A glutamate at the end of a helix stood out in this site on a YCII-related domain-containing protein from Actinomycetes: three consecutive residues of the starting nanobody met it. Beside it lay a hydrophobic patch, edged by more acidic side chains. All structures and binding effects described here were computed, and none was measured.

Target sequence: MSHFAVELVYGPDRARLEEVRPAHREYAKRLAEEGVLLAGGPWADDSGAMLVYSATDVDELRGVLDADPYTPAGVIEKVTIREWTPRTGQWL

Starting nanobody: DVQLVESGGGLVQPGGSLRLSCAASESISKIPFLAWYRQGPGEQRELVAVILSRGYTLYADSVKGRFTISRDNAKNMVYLLMSNLRPEDTAVYYCNRLGRKPWGQGTQVTVSS

Backbone model:
């Protein structure tokens, strides 16, 4: 299993974002229950989010992101993915 | 690697129902994501439904309320029950581990009067 840091930048359609957010949060909850989403949440200014995933590889992760309700809703302007090695932290 | 083989497609009238099956070569009980995709003529492959190992399901808006994904871990099977079929549901349907290559051959569903 590999770990990935993902940053989302939200697009300009705030109304659509708020409309889809409950579905996105349900998906995130279920991913957490599966051990796929380790942590996640929006930035303080709500301009985007930071999330940490566990997946076998980047191809599986892209499939997970593609299924996120935010993605087909078109509310994500940019996705950045970086593979990450958790070393130190209270959450580890 | 797990091989996934689709079956159960066919010709069906609008408003009809069809159940697709996906047989896995190995145990699916610990596979976190299983999904159905479809690809219509001249179109891109699109996600139709996802089922997680603990039973959570997610559907494309175009099929919500009409399609039901399920899994039978004891039989290593994934199903897609399609109801109230429409001509726009005509496609090759694929079972997959959430976009992982390689894709199977799929099973053709044709909805025509």
């Amino acid at each position: 299993m590999s770990h990935f840091a993902v940053e989302l930048v939200y697009g300009p359609d705030r109304a659509r974002l708020e409309e889809v957010r409950p579905a996105h949060r349900e998906y995130a909850k279920r991913l957490a229950e599966e051990g796929v989403l380790l942590a996640g949440g929006p930035w303080a200014d709500d301009s985007g989010a930071m999330l940490v995933y566990s997946a076998t590889d980047v191809d599986e992760l892209r499939g997970v992101l593609d299924a996120d309700p935010y993605t087909p809703a078109g509310v994500i302007e940019k996705v950045t993915i970086r593979e990450w090695t958790p070393r130190t932290g209270q959450w580890l | 690697d797990v091989q996934l083989v689709e079956s159960g497609g066919g010709l069906v009238q609008p408003g009809g129902s069809l159940r697709l099956s996906c047989a896995a070569s190995e145990s699916i009980s610990k596979i976190p994501f299983l999904a159905w995709y479809r690809q219509g003529p001249g179109e891109q492959r699109e996600l139709v439904a996802v089922i997680l190992s603990r039973g959570y399901t997610l559907y494309a808006d175009s099929v919500k309320g009409r399609f039901t994904i399920s899994r039978d871990n004891a039989k290593n099977m994934v199903y897609l029950l399609m109801s109230n079929l429409r001509p726009e549901d005509t496609a090759v349907y694929y079972c997959n581990r959430l976009g992982r290559k390689p894709w199977g051959q799929g099973t053709q569903v044709t909805v025509s009067s």

Residues are numbered sequentially along each chain, without an antibody numbering scheme. The glutamate was target E34, contacted by L52, S53 and R54 of the binder's CDR2 loop, while binder Y56 and L58 lay around target Y27. Binder F33 in CDR1, L98 in CDR3 and framework L47 covered the patch formed by target L31, V36, G63, V64 and A67. Binder R100 reached target T56 and D57.

The first mutant changed Y to I at position 56 and was predicted to bind worse than the starting design. The tyrosine had rested against target E26, Y27 and R30, whereas the isoleucine could not be placed reliably. A short, branched side chain probably covered this helical surface less well than a flat ring. The starting sequence remained the working design.

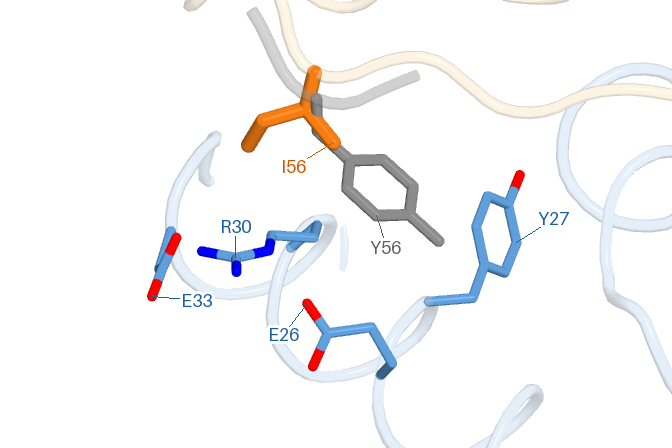
Y to I at binder position 56, with the old side chain in gray, the new one in orange, and target E26, Y27, R30 and E33 in blue. Each close-up shows one of several predicted models, with close polar atoms joined by dashes; only those that persist from model to model count as bonds in the text.

Changing R to K at position 100 left predicted binding about the same. The arginine had made a hydrogen bond to target T56 and a salt bridge with D57. Lysine kept the positive charge, which may have been enough beside this acidic loop, although its modelled position was too uncertain to tell. Arginine was retained.

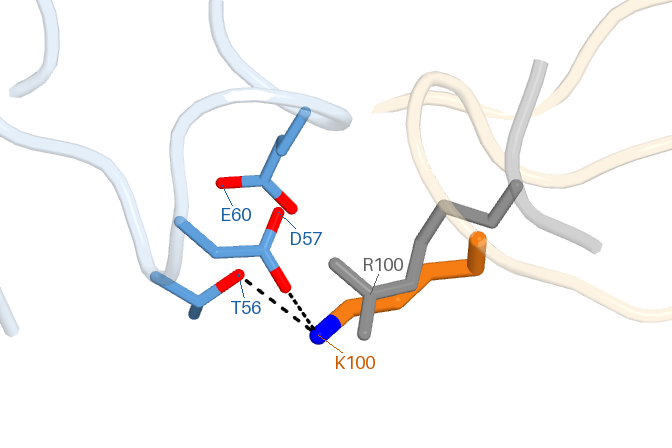
R to K at binder position 100, near target T56, D57 and E60.

A mutant with V to F at position 50, in CDR2, was predicted to bind worse and was set aside. The valine had only grazed target A67, and no dependable placement emerged for phenylalanine. A residue that makes little contact does not necessarily have empty space beside it, and the ring may have been too large to fit.

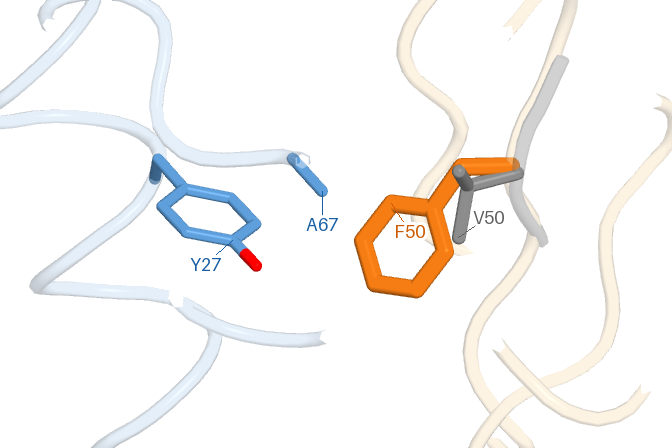
V to F at binder position 50, with target Y27 and A67.

The next mutant combined P to R at position 32, L to M at position 52 and R to K at position 54, and it was predicted to bind far better. In CDR1, the proline had scarcely reached target E34, while the arginine lay against V36 and formed a salt bridge with E60. At position 52, the longer, unbranched methionine kept leucine's contacts with target R30 and E34 and added Y27 and L31. Binder K54 still met target E33 and E34 but lacked the arginine's hydrogen bond to the E33 backbone, and binder R100 lost its hydrogen bond to target T56.

The new charge pair and broader hydrophobic packing plausibly outweighed these losses, though this comparison alone could not divide the credit. All three mutations entered the working design.

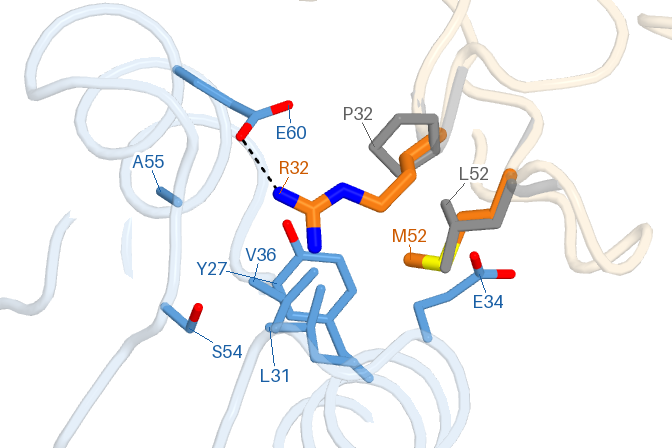
P to R at binder position 32 and L to M at position 52, among target Y27, L31, E34, V36, S54, A55 and E60.

Together, S to R at position 53, Y to H at position 56 and L to Q at position 58 made little difference to predicted binding. The serine's hydrogen bond to target E34 gave way to a glancing contact from arginine. Histidine kept the contact with target R30, left E26 for E33 and E34, and hydrogen-bonded to E33. Glutamine stayed against target Y27 and replaced leucine's packing on A67 with a hydrogen bond to its backbone. Binder R32 also lost contact with target V36. Gains and losses may have cancelled, and the mutant was not adopted.

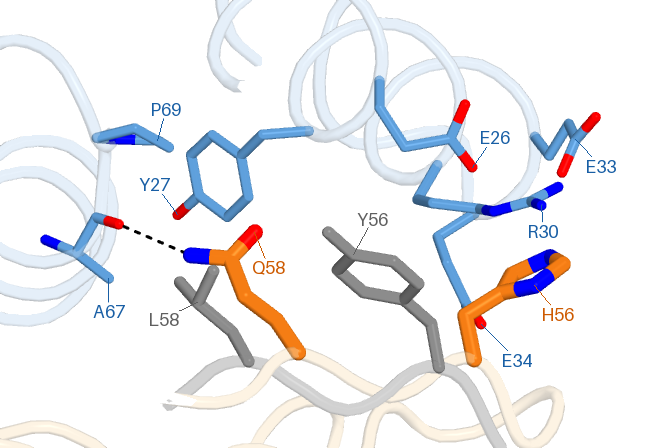
Y to H at binder position 56 and L to Q at position 58, with target E26, Y27, R30, E33, E34, A67 and P69.

When S to R at position 53 was paired with Y to F at position 56, the nanobody was predicted to bind better. Where serine had offered target E34 a hydrogen bond, the arginine now made a salt bridge and a hydrogen bond from its backbone. Phenylalanine covered target E26 and R30 just as tyrosine had. The charge pair seemed the likelier source of the gain, but the two mutations had been tested together, and both were carried forward.

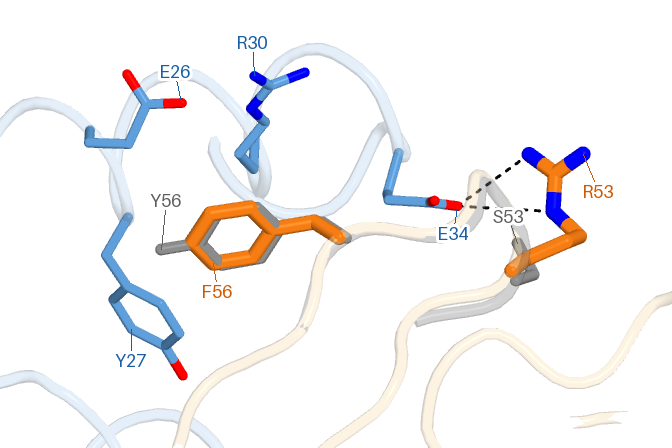
Y to F at binder position 56 and S to R at position 53, beside target E26, Y27, R30 and E34.

A mutant carrying L to I at position 58 and R to H at position 100 was predicted to bind worse. Isoleucine held on to target Y27 but no longer reached A67. Histidine, shorter than arginine and mostly uncharged at neutral pH, still touched target E60 but made no salt bridge with D57. Binder R53 also lost its backbone hydrogen bond to target E34. Either mutation could have been responsible, and neither was kept.

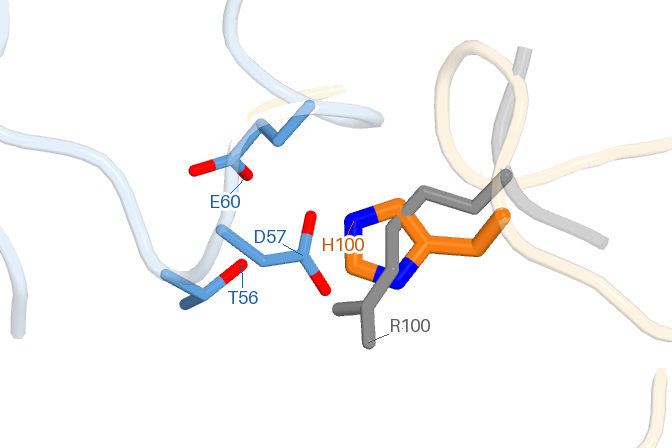
R to H at binder position 100, with target T56, D57 and E60.

With L to I at position 98, the design was predicted to bind better. Both side chains sat against target G63 and V64, so the contacts did not explain the gain. Glycine leaves a shallow spot on a helix, and isoleucine, which branches closer to the backbone, may have fitted it more snugly. I98 joined the working design.

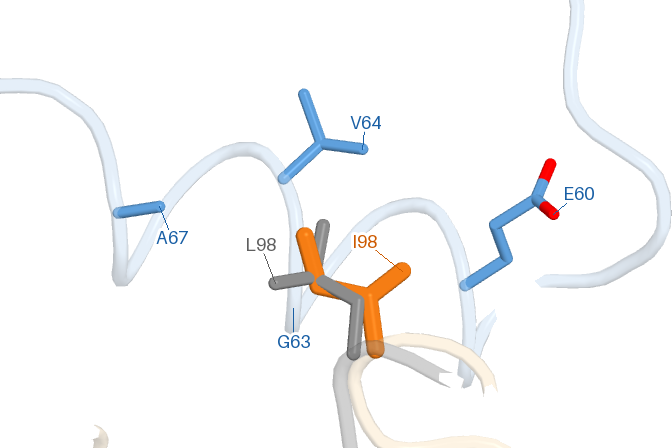
L to I at binder position 98, facing target E60, G63, V64 and A67.

Reverting M to L at position 52 gave a mutant predicted to bind far worse. Leucine retained target R30 and E34 but gave up Y27 and L31, and a new hydrogen bond from binder R32 to the backbone of target G35 did not compensate. This reversion isolated one member of the earlier triple mutation and showed that methionine mattered in its own right, probably because its flexible chain reached the hydrophobic part of the helix. M52 stayed.

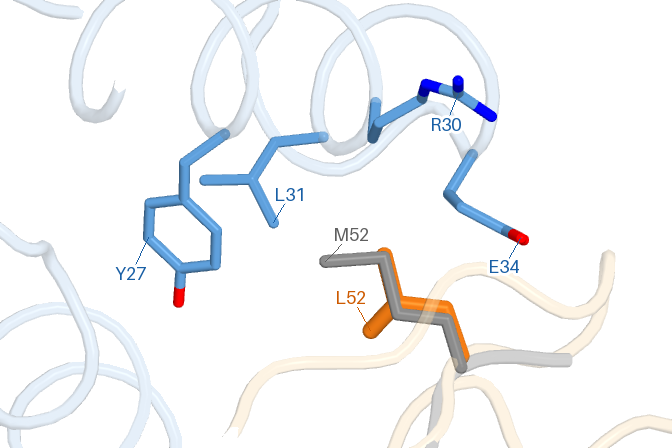
M to L at binder position 52, with target Y27, R30, L31 and E34.

The mutant with R to Q at position 100 was predicted to bind worse. In the working design, the arginine lay against target T56 and E60 and paired with D57, whereas glutamine made no lasting contact. A polar but neutral side chain was apparently a poor substitute for a positive one, and the mutation was dropped.

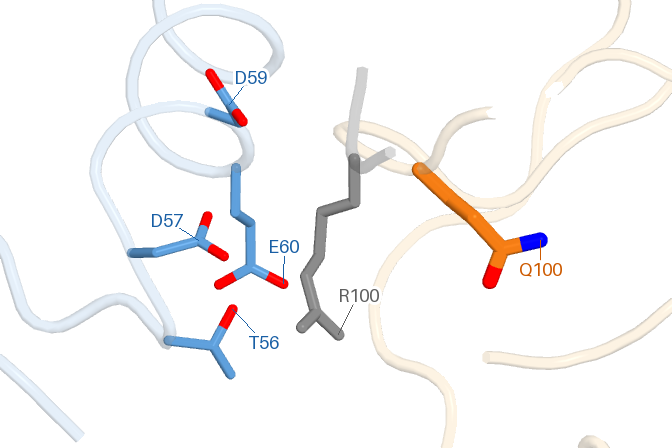
R to Q at binder position 100, near target T56, D57, D59 and E60.

Changing R to W at position 100 also worsened predicted binding. Despite its large surface, tryptophan found no stable hold on the target in place of the arginine's packing and salt bridge. Binder K101 gained a salt bridge with target D59, while binder F33 lost contact with target E60. Bulk did not appear to replace charge here, so R100 remained.

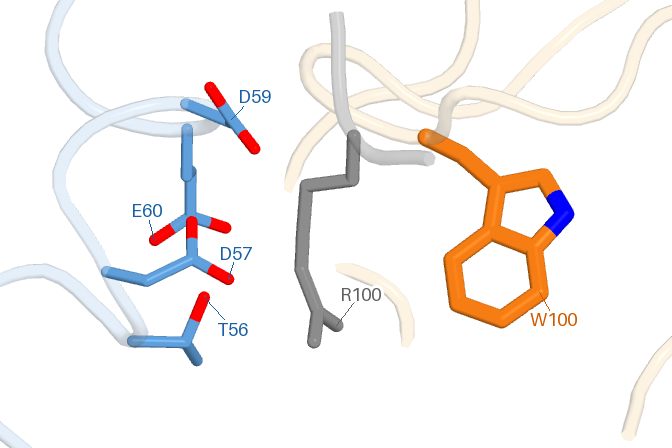
R to W at binder position 100, near target T56, D57, D59 and E60.

After a mutation of V to I at position 50, the nanobody was predicted to bind worse. Each residue only brushed target A67, leaving no clear explanation in the contacts. Since both phenylalanine and isoleucine had fared worse than valine, room at this position may have been limited. Valine was kept.

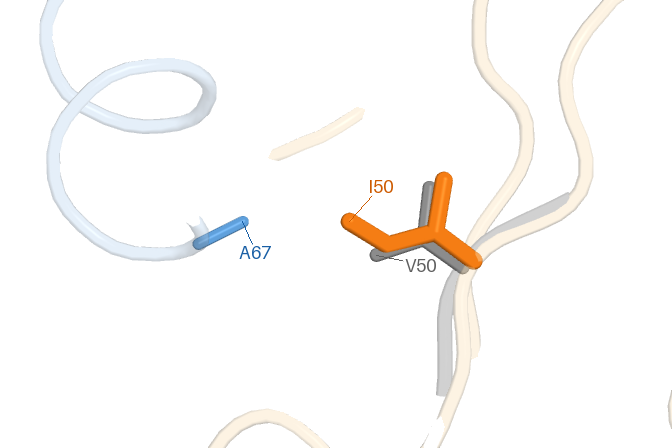
V to I at binder position 50, beside target A67.

Restoring the hydroxyl group, by F to Y at position 56, produced a mutant predicted to bind about as well as the working design. Both rings rested on target E26 and R30. Their equivalence suggested that R53 had supplied the gain when positions 53 and 56 changed as a pair. The working design kept F56.

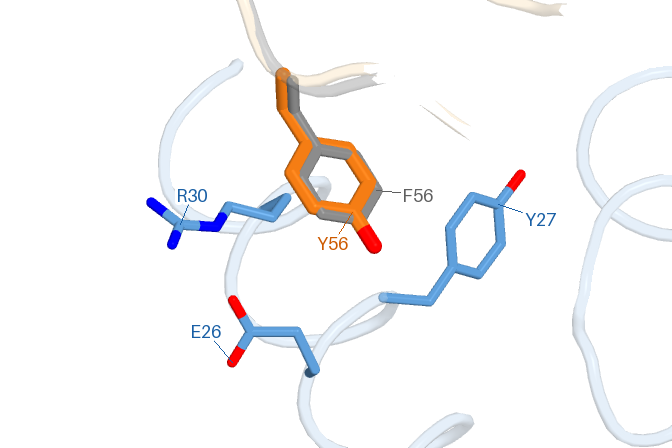
F to Y at binder position 56, with target E26, Y27 and R30.

A mutant with F to P at position 33 was predicted to bind far worse and was discarded. The phenylalanine had spanned target L31, V36, E60 and V64, and the proline could not be positioned with confidence. Proline has little reach, restricts the backbone and lacks an amide hydrogen, so it may have both removed packing and distorted CDR1.

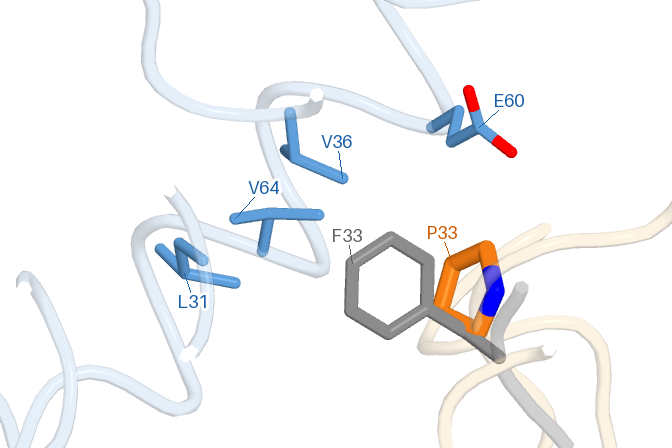
F to P at binder position 33, with target L31, V36, E60 and V64.

A mutant with F to L at position 33 was predicted to bind better. Of the ring's contacts, leucine kept only target L31, but other residues gained: binder R32 packed against target E34 and hydrogen-bonded to the G35 backbone, and binder K101 met target D59. A smaller hydrophobic residue may have let the surrounding loops settle closer to the target. L33 became part of the working design.

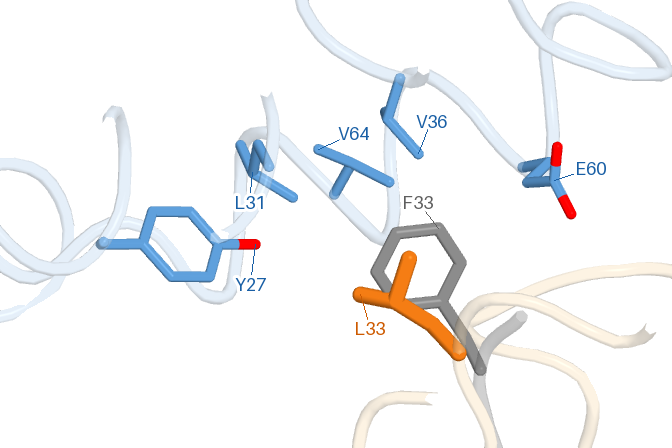
F to L at binder position 33, among target Y27, L31, V36, E60 and V64.

The double reversion of R to S at position 53 and I to L at position 98 was predicted to bind far worse. Serine hydrogen-bonded to target E34 but lacked the arginine's salt bridge and packing. Leucine kept target G63 and V64 but missed E60, which isoleucine reached in this design. Elsewhere, binder R32 lost target E34, binder K101 lost target D59, and binder K54 traded its hydrogen bond to target E33 for packing. The result agreed with the earlier gains at these positions without separating their shares, and both reversions were rejected.

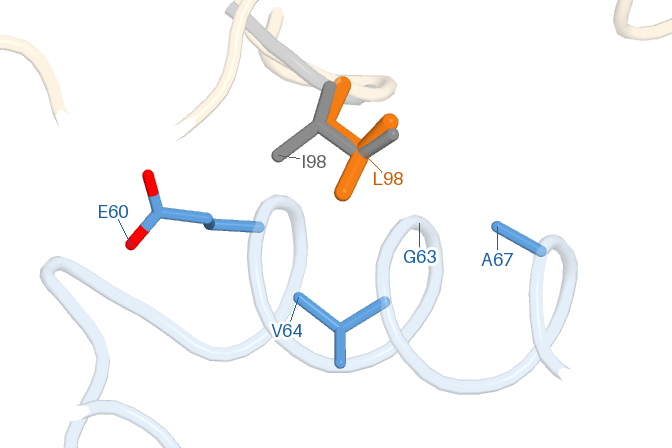
I to L at binder position 98, facing target E60, G63, V64 and A67.

The best design overall therefore carried R32, L33, M52, R53, K54, F56 and I98. It was predicted to bind far better than the starting nanobody, and its interface was modelled with confidence.

Final sequence: DVQLVESGGGLVQPGGSLRLSCAASESISKIRLLAWYRQGPGEQRELVAVIMRKGFTLYADSVKGRFTISRDNAKNMVYLLMSNLRPEDTAVYYCNRIGRKPWGQGTQVTVSS

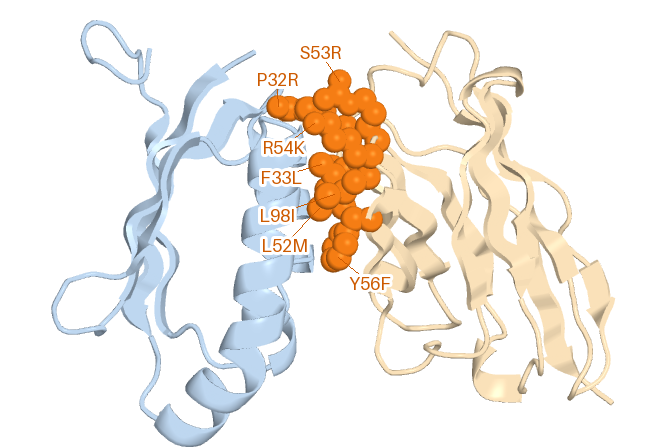
The whole final complex, with the target in pale blue, the binder in pale orange and the side chains that differ from the start as orange spheres.

Against this target, the predictions favored well-fitted hydrophobic side chains bordered by positive charges. The packing was best served by binder methionine at position 52, reaching target Y27 and L31, leucine at 33 against L31, and isoleucine at 98 over G63 and V64. Either phenylalanine or tyrosine suited position 56, and leucine at 58 bridged target Y27 and A67. At the border, the models favored arginine at 53 for target E34 and a positive residue at 100 near target D57. Binder R32 paired with target E60 and binder K54 held E33 and E34, although neither was tested alone.

The predictions argued against leucine at binder position 52, proline at 33, isoleucine at 56, neutral residues at 100 and enlarging the valine at 50. Within the hydrophobic patch, shape and reach appeared to matter more than size.